Mutating a minibinder against RNA polymerase subunit epsilon

The target is DNA-directed RNA polymerase subunit epsilon from Lactobacillaceae.

Target sequence: MTFKVYYQPSKKSNPKRENTHVMYFEAKDEVEARHLVETHFPEYNVEFIEALDEATLEYEKQSVNFKLTEF

Starting binder sequence: SSPEELDREIAILEAQAEDTQELIDRALRLYPALAQGGGALRSVPPVTVELYPKFTARYERLKRRLAAARRRRQ

Every structure and every effect on binding described here comes from computation, not from experiment.

1. K54M replaces a lysine on binder helix 4 that forms a salt bridge with target D53. If it is made, binding is predicted to be poorer, so the starting design remains the incumbent. The mutant cannot be placed reliably on the target, but methionine is uncharged, and losing the ion pair is the likely cost.

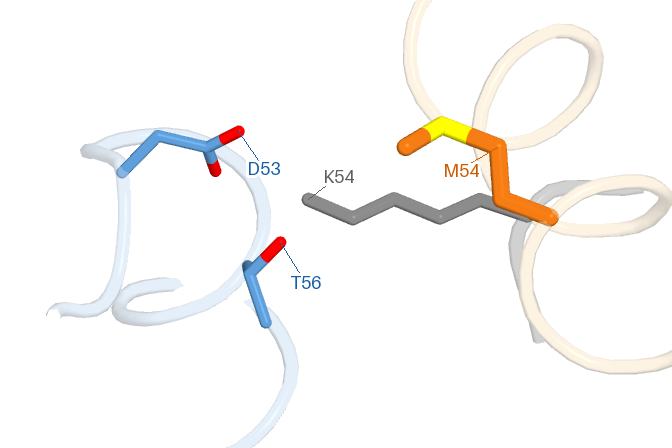
K54M overlaid on the earlier design's pose near target D53 and T56, with the old side chain gray, the new one orange and target residues blue. Only one of the repeated predictions is pictured each time, with dashes for its possible hydrogen bonds; the text follows the consensus of the predictions, so the two can differ.

2. L30Q puts a polar amide on binder helix 1, where leucine only grazes target Q62. Predicted affinity is similar to that of the incumbent, which stays. The glutamine's contacts are uncertain, but the leucine apparently contributes little.

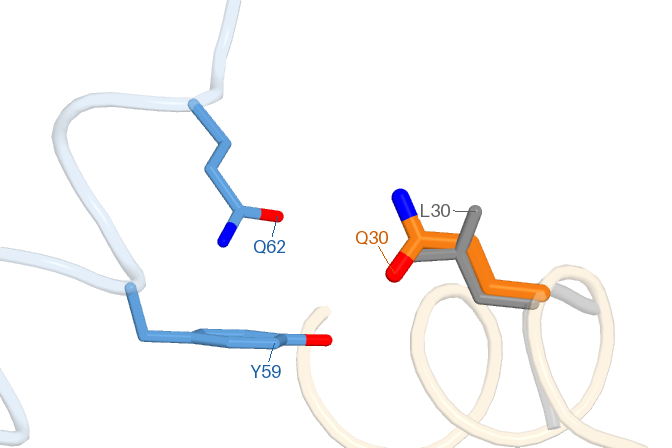
L30Q beside target Y59 and Q62.

3. L51F enlarges a helix 4 leucine that rests against target A55, T56 and Y59. What it produces is weaker predicted binding, and leucine stays. No dependable bound structure emerges; a rigid aromatic ring may fit this helical surface less well than a branched aliphatic chain.

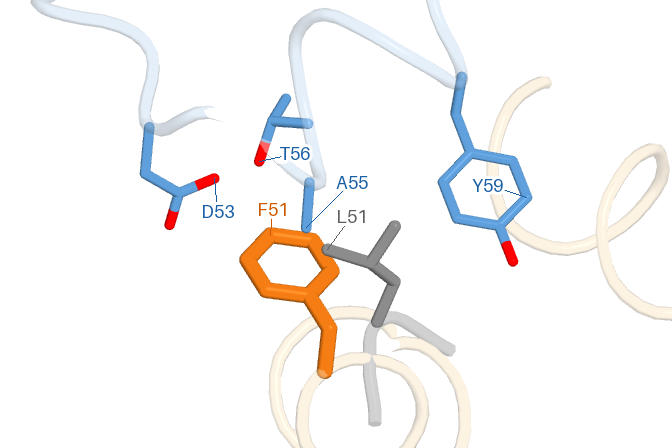
L51F with target D53, A55, T56 and Y59.

4. I12L moves the side-chain branch of a helix 1 residue lying against target E47. If it goes ahead, the incumbent is expected to be outperformed, so I12L is carried forward. The leucine meets target Y6 and F48, and binder E18 gains packing against target R17. Leucine's shape probably lets it cover the aromatic side chains of the target's strands better.

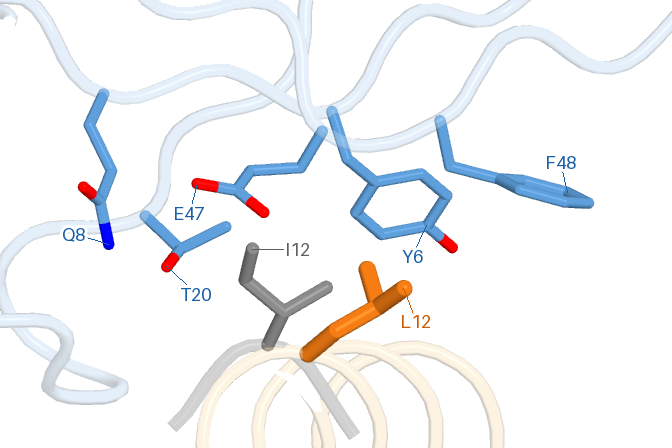
I12L among target Y6, Q8, T20, E47 and F48.

5. D19L+L51Y+R58L alters both contacting helices. Binder D19 forms a salt bridge with target K4 and a hydrogen bond with Y6, binder L51 touches target A55, T56 and Y59, and binder R58 pairs with target E50. Predicted affinity is greatly diminished versus the incumbent, and none of the mutations is kept. The binding geometry is unresolved. Removing charged partners and crowding position 51 could both hurt, but their effects cannot be separated.

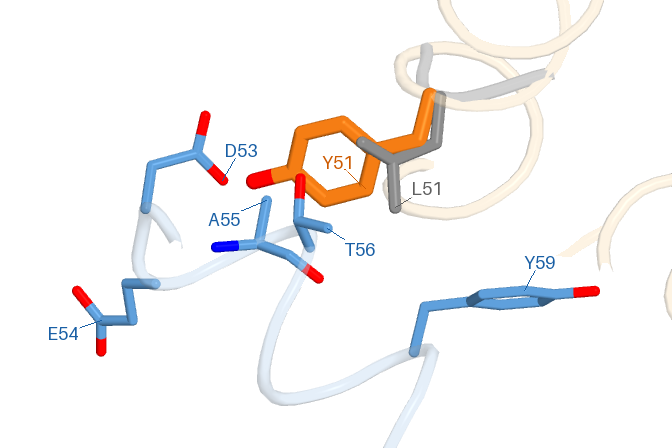
L51Y overlaid on the earlier pose, with target D53, E54, A55, T56 and Y59.

6. A11M+L23F+F55L resizes three nonpolar residues. Binder A11 sits against target P15 and K16, while binder F55 leans on target Y59. Binder L23 touches target Y59 and E60 and makes a backbone hydrogen bond to that tyrosine. With these mutations, binding is predicted to be much poorer, and the set is dropped. There is no trustworthy structure to inspect, though any of the size changes might spoil a close fit.

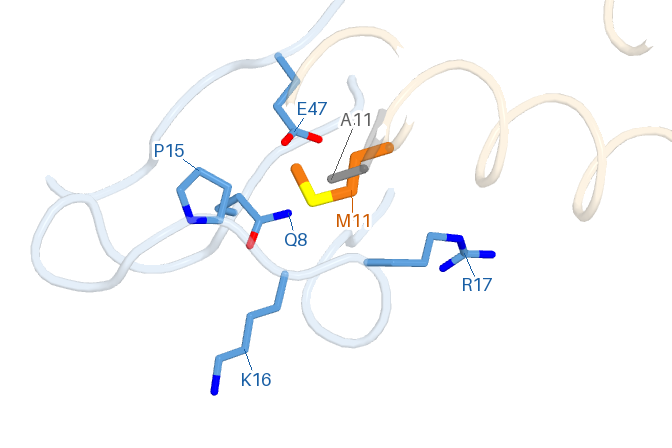
A11M with target Q8, P15, K16, R17 and E47.

7. R26Q removes the charge from a helix 1 arginine that, in the incumbent, only brushes target Y59, Q62 and S63. This mutant's computed affinity is lower, so arginine stays. The glutamine cannot be placed with confidence, and the arginine's faint contacts do not explain the loss.

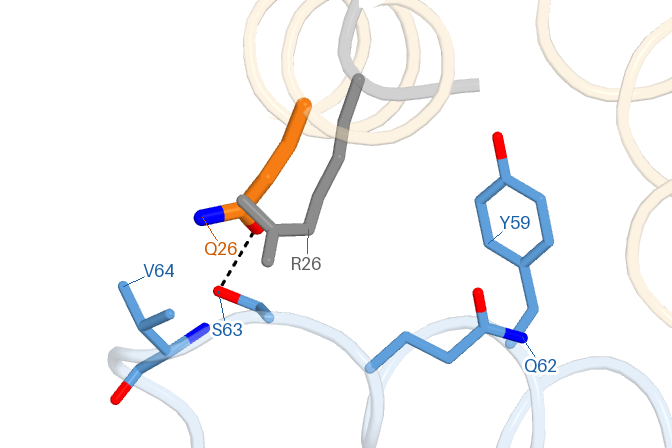
R26Q near target Y59, Q62, S63 and V64.

8. R26K changes the same lightly contacting arginine while keeping its positive charge. The modelled result is weaker binding, and the incumbent stands. The lysine's contacts are unknown, but charge alone seems insufficient. Arginine's reach, or its flat guanidinium group with several hydrogen-bond donors, may matter.

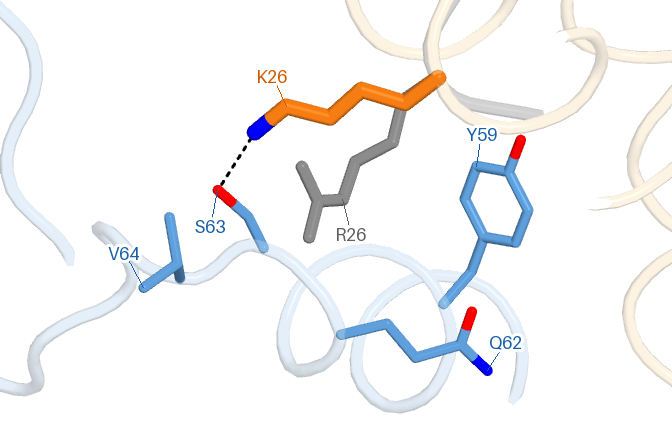
R26K near target Y59, Q62, S63 and V64.

9. E18N shortens and neutralizes a helix 1 glutamate that lies along target R17 and forms a salt bridge with it. If it goes ahead, the incumbent is expected to remain the better binder, so it is left out. No reliable complex is obtained, but asparagine cannot form the ion pair, which is a plausible cause.

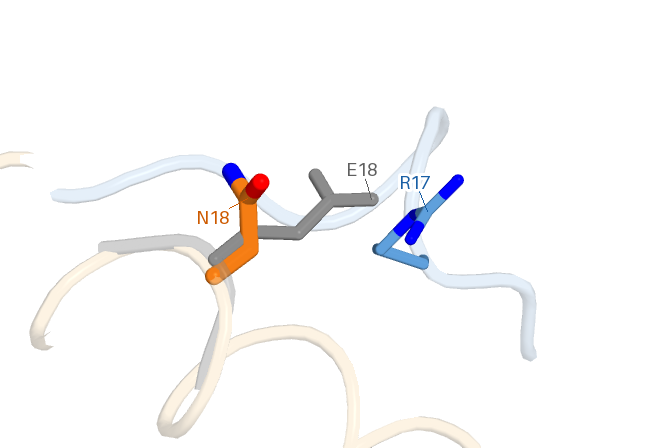
E18N beside target R17.

10. D7F places an aromatic ring on helix 1 where aspartate just reaches target P15. Predicted affinity is diminished, and aspartate stays. With so little original contact and no clear placement for the mutant, the contacts offer no explanation.

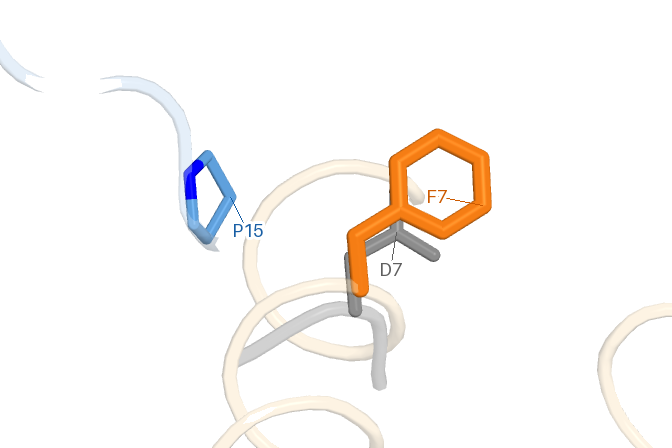
D7F beside target P15.

11. T48I replaces a helix 4 threonine that has no consistent contact with the target. If it is made, binding is predicted to be much better, and this mutant becomes the incumbent. The isoleucine settles against target Y59, and binder R26 now packs against that tyrosine too. Isoleucine keeps threonine's beta branch but trades the hydroxyl for a larger hydrocarbon group, probably extending the nonpolar enclosure around the ring.

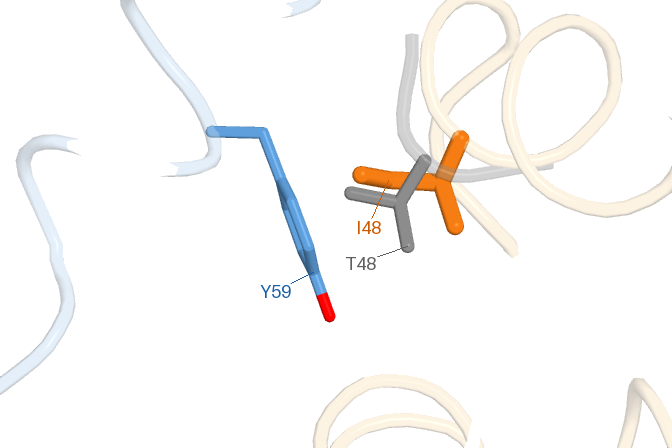
T48I beside target Y59.

12. R26T shortens the arginine, which now lies against target Y59 and Q62 and hydrogen-bonds to both the backbone and side chain of Q62. What it produces is far weaker predicted binding, so it is rejected. The mutant's geometry is uncertain, but threonine is probably too short to replace those interactions, and it is also less comfortable in a helix.

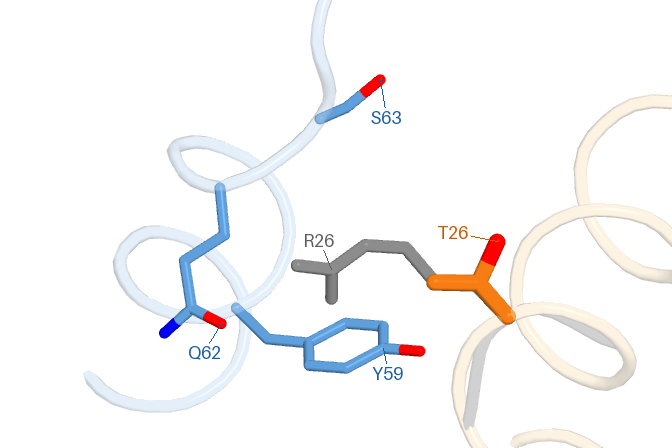
R26T overlaid on the earlier pose, with target Y59, Q62 and S63.

13. R8E+L12I+R58E reverses two charges and restores the original isoleucine. Binder R8 touches target P15, binder L12 covers target Y6, E47 and F48, and binder R58 pairs with target E50. The incumbent is expected to be by far the better binder and is retained. No convincing bound arrangement emerges. Undoing I12L probably hurts, and glutamate at binder position 58 could repel target E50, but the blame cannot be apportioned.

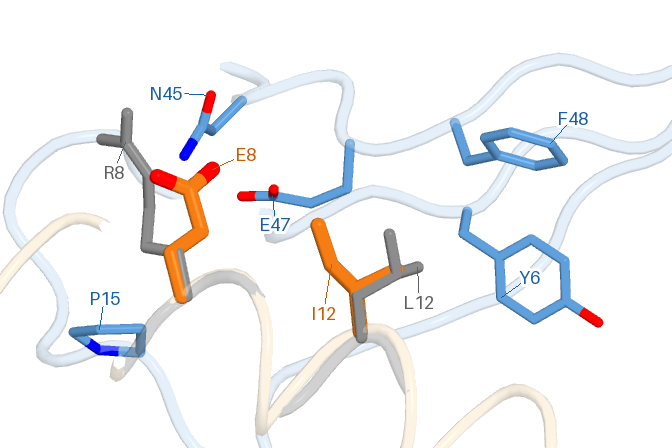
R8E and L12I overlaid on the earlier pose, with target Y6, P15, N45, E47 and F48.

14. D7M puts a flexible nonpolar chain in place of the aspartate that skims target P15. Predicted affinity is retained without a clear gain, so the incumbent stays. Methionine does rest against the proline, apparently to little benefit. Its flexibility may explain why it is tolerated where phenylalanine is not.

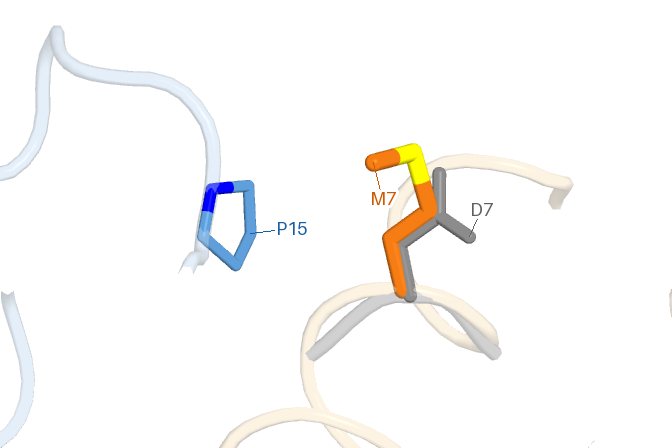
D7M beside target P15.

15. E18D removes a methylene from the glutamate paired with target R17. If it is made, binding is predicted to be better, and E18D is carried forward. Aspartate keeps both the salt bridge and the packing, while binder A15 gains contact with target Y6 and R17. Taken with E18N, this suggests that the charge matters and that a shorter acid lets the helix sit closer.

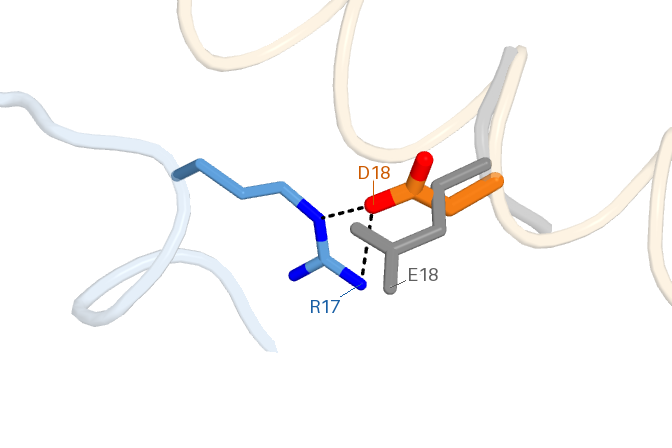
E18D beside target R17.

16. L51N substitutes a polar amide for the leucine facing target A55, T56 and Y59. Computed affinity is far lower than the incumbent's, and leucine stays. The new contacts cannot be established, but asparagine probably gives up hydrophobic packing and is costly to shield from water. Together with L51F, this points to a need for both nonpolar character and a suitable shape.

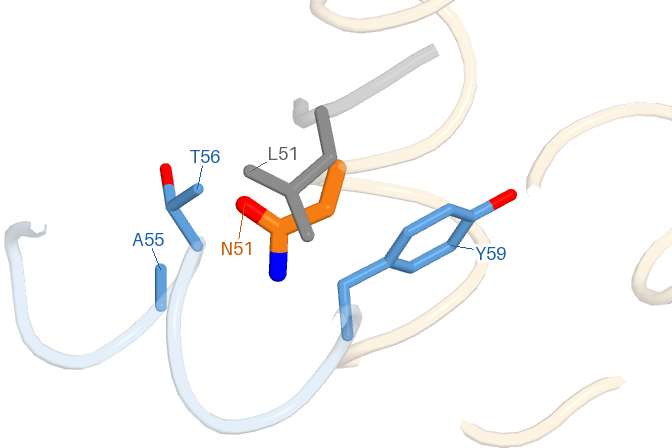
L51N with target A55, T56 and Y59.

17. A27T enlarges a helix 1 alanine whose backbone hydrogen-bonds to target Y59. It produces much weaker modelled binding and is not kept. Threonine both hydrogen-bonds to and touches the tyrosine. Further along the helix, however, binder R8 loses its hydrogen bond to target N45 and salt bridge to E47, and binder A11 loses contact with target P15. The extra bulk may shift the whole helix, so a new local contact need not mean a better interface.

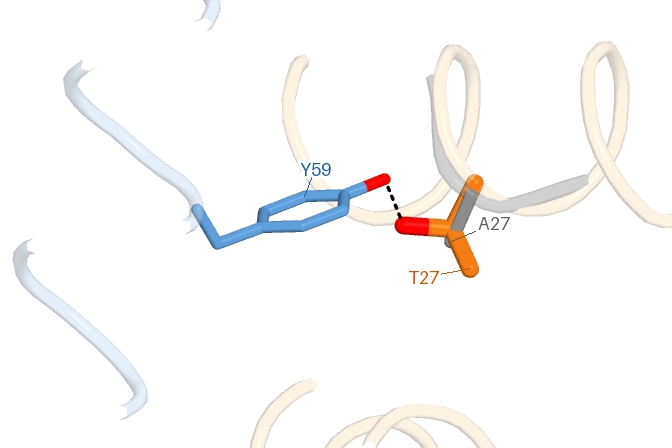
A27T beside target Y59.

18. R8A+Q16M+L30D changes three helix 1 positions. Binder R8 touches target P15 and makes those polar links to N45 and E47, binder Q16 lies against target Y6, and binder L30 has no lasting contact. If the set goes ahead, the incumbent is expected to be outperformed, so all three are kept. The alanine still meets target P15, the methionine spans target Y6 and F48, and the aspartate finds no steady partner. Binder R26 gives up packing and a hydrogen bond with target Q62 but gains a hydrogen bond to the backbone of Y59. Wider aromatic coverage may outweigh the lost polar contacts, though no mutant isolates the cause.

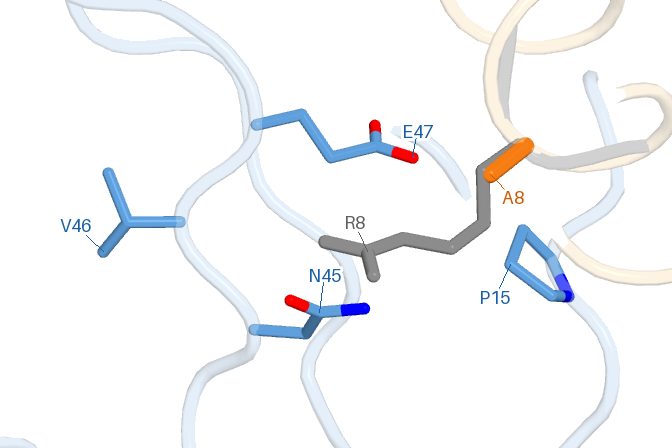
R8A with target P15, N45, V46 and E47.

19. E4D shortens an acid near the start of helix 1 that makes only glancing contact with target N14. Predicted affinity is essentially unchanged, and the incumbent stays. Aspartate's contact is just as marginal, which suggests that side-chain length matters little here.

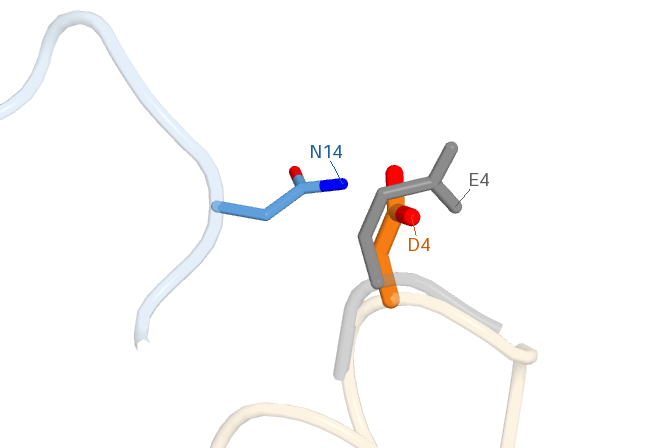
E4D beside target N14.

The best design overall is mutant 18, which carries R8A+I12L+Q16M+E18D+L30D+T48I. It is predicted to bind far better than the starting design, and its interface is modelled with confidence.

Final binder sequence: SSPEELDAEIALLEAMADDTQELIDRALRDYPALAQGGGALRSVPPVIVELYPKFTARYERLKRRLAAARRRRQ

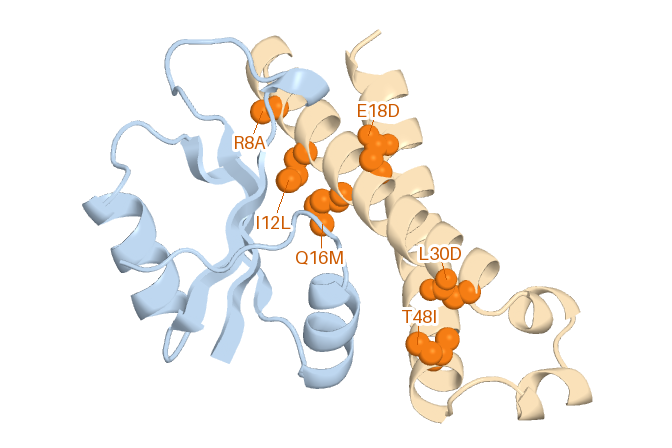
The final complex, with the target pale blue, the binder pale orange and the side chains that differ from the start as orange spheres.

The predictions favor a binder that fits nonpolar side chains around two aromatic sites on the target. At target Y59, that means isoleucine at binder position 48 and leucine at 51, alongside binder L23 and F55, with a small alanine at 27 and arginine at 26. At target Y6 and F48, it means leucine at binder position 12, near binder A15. Methionine at 16 also fits there, though its support comes only from a combined mutant.

Around these sites, the predictions favor complementary charges: an acid at binder position 18, preferably aspartate, for target R17, and lysine at 54 for target D53. Binder D19 and R58 pair with target K4 and E50 respectively and look worth keeping, although neither is changed alone. They argue against removing those charges, putting an aromatic or polar residue at binder position 51, adding threonine's bulk at 27, shortening the arginine at 26, or placing phenylalanine at 7. Binder positions 4 and 30 appear more forgiving of the substitutions tried.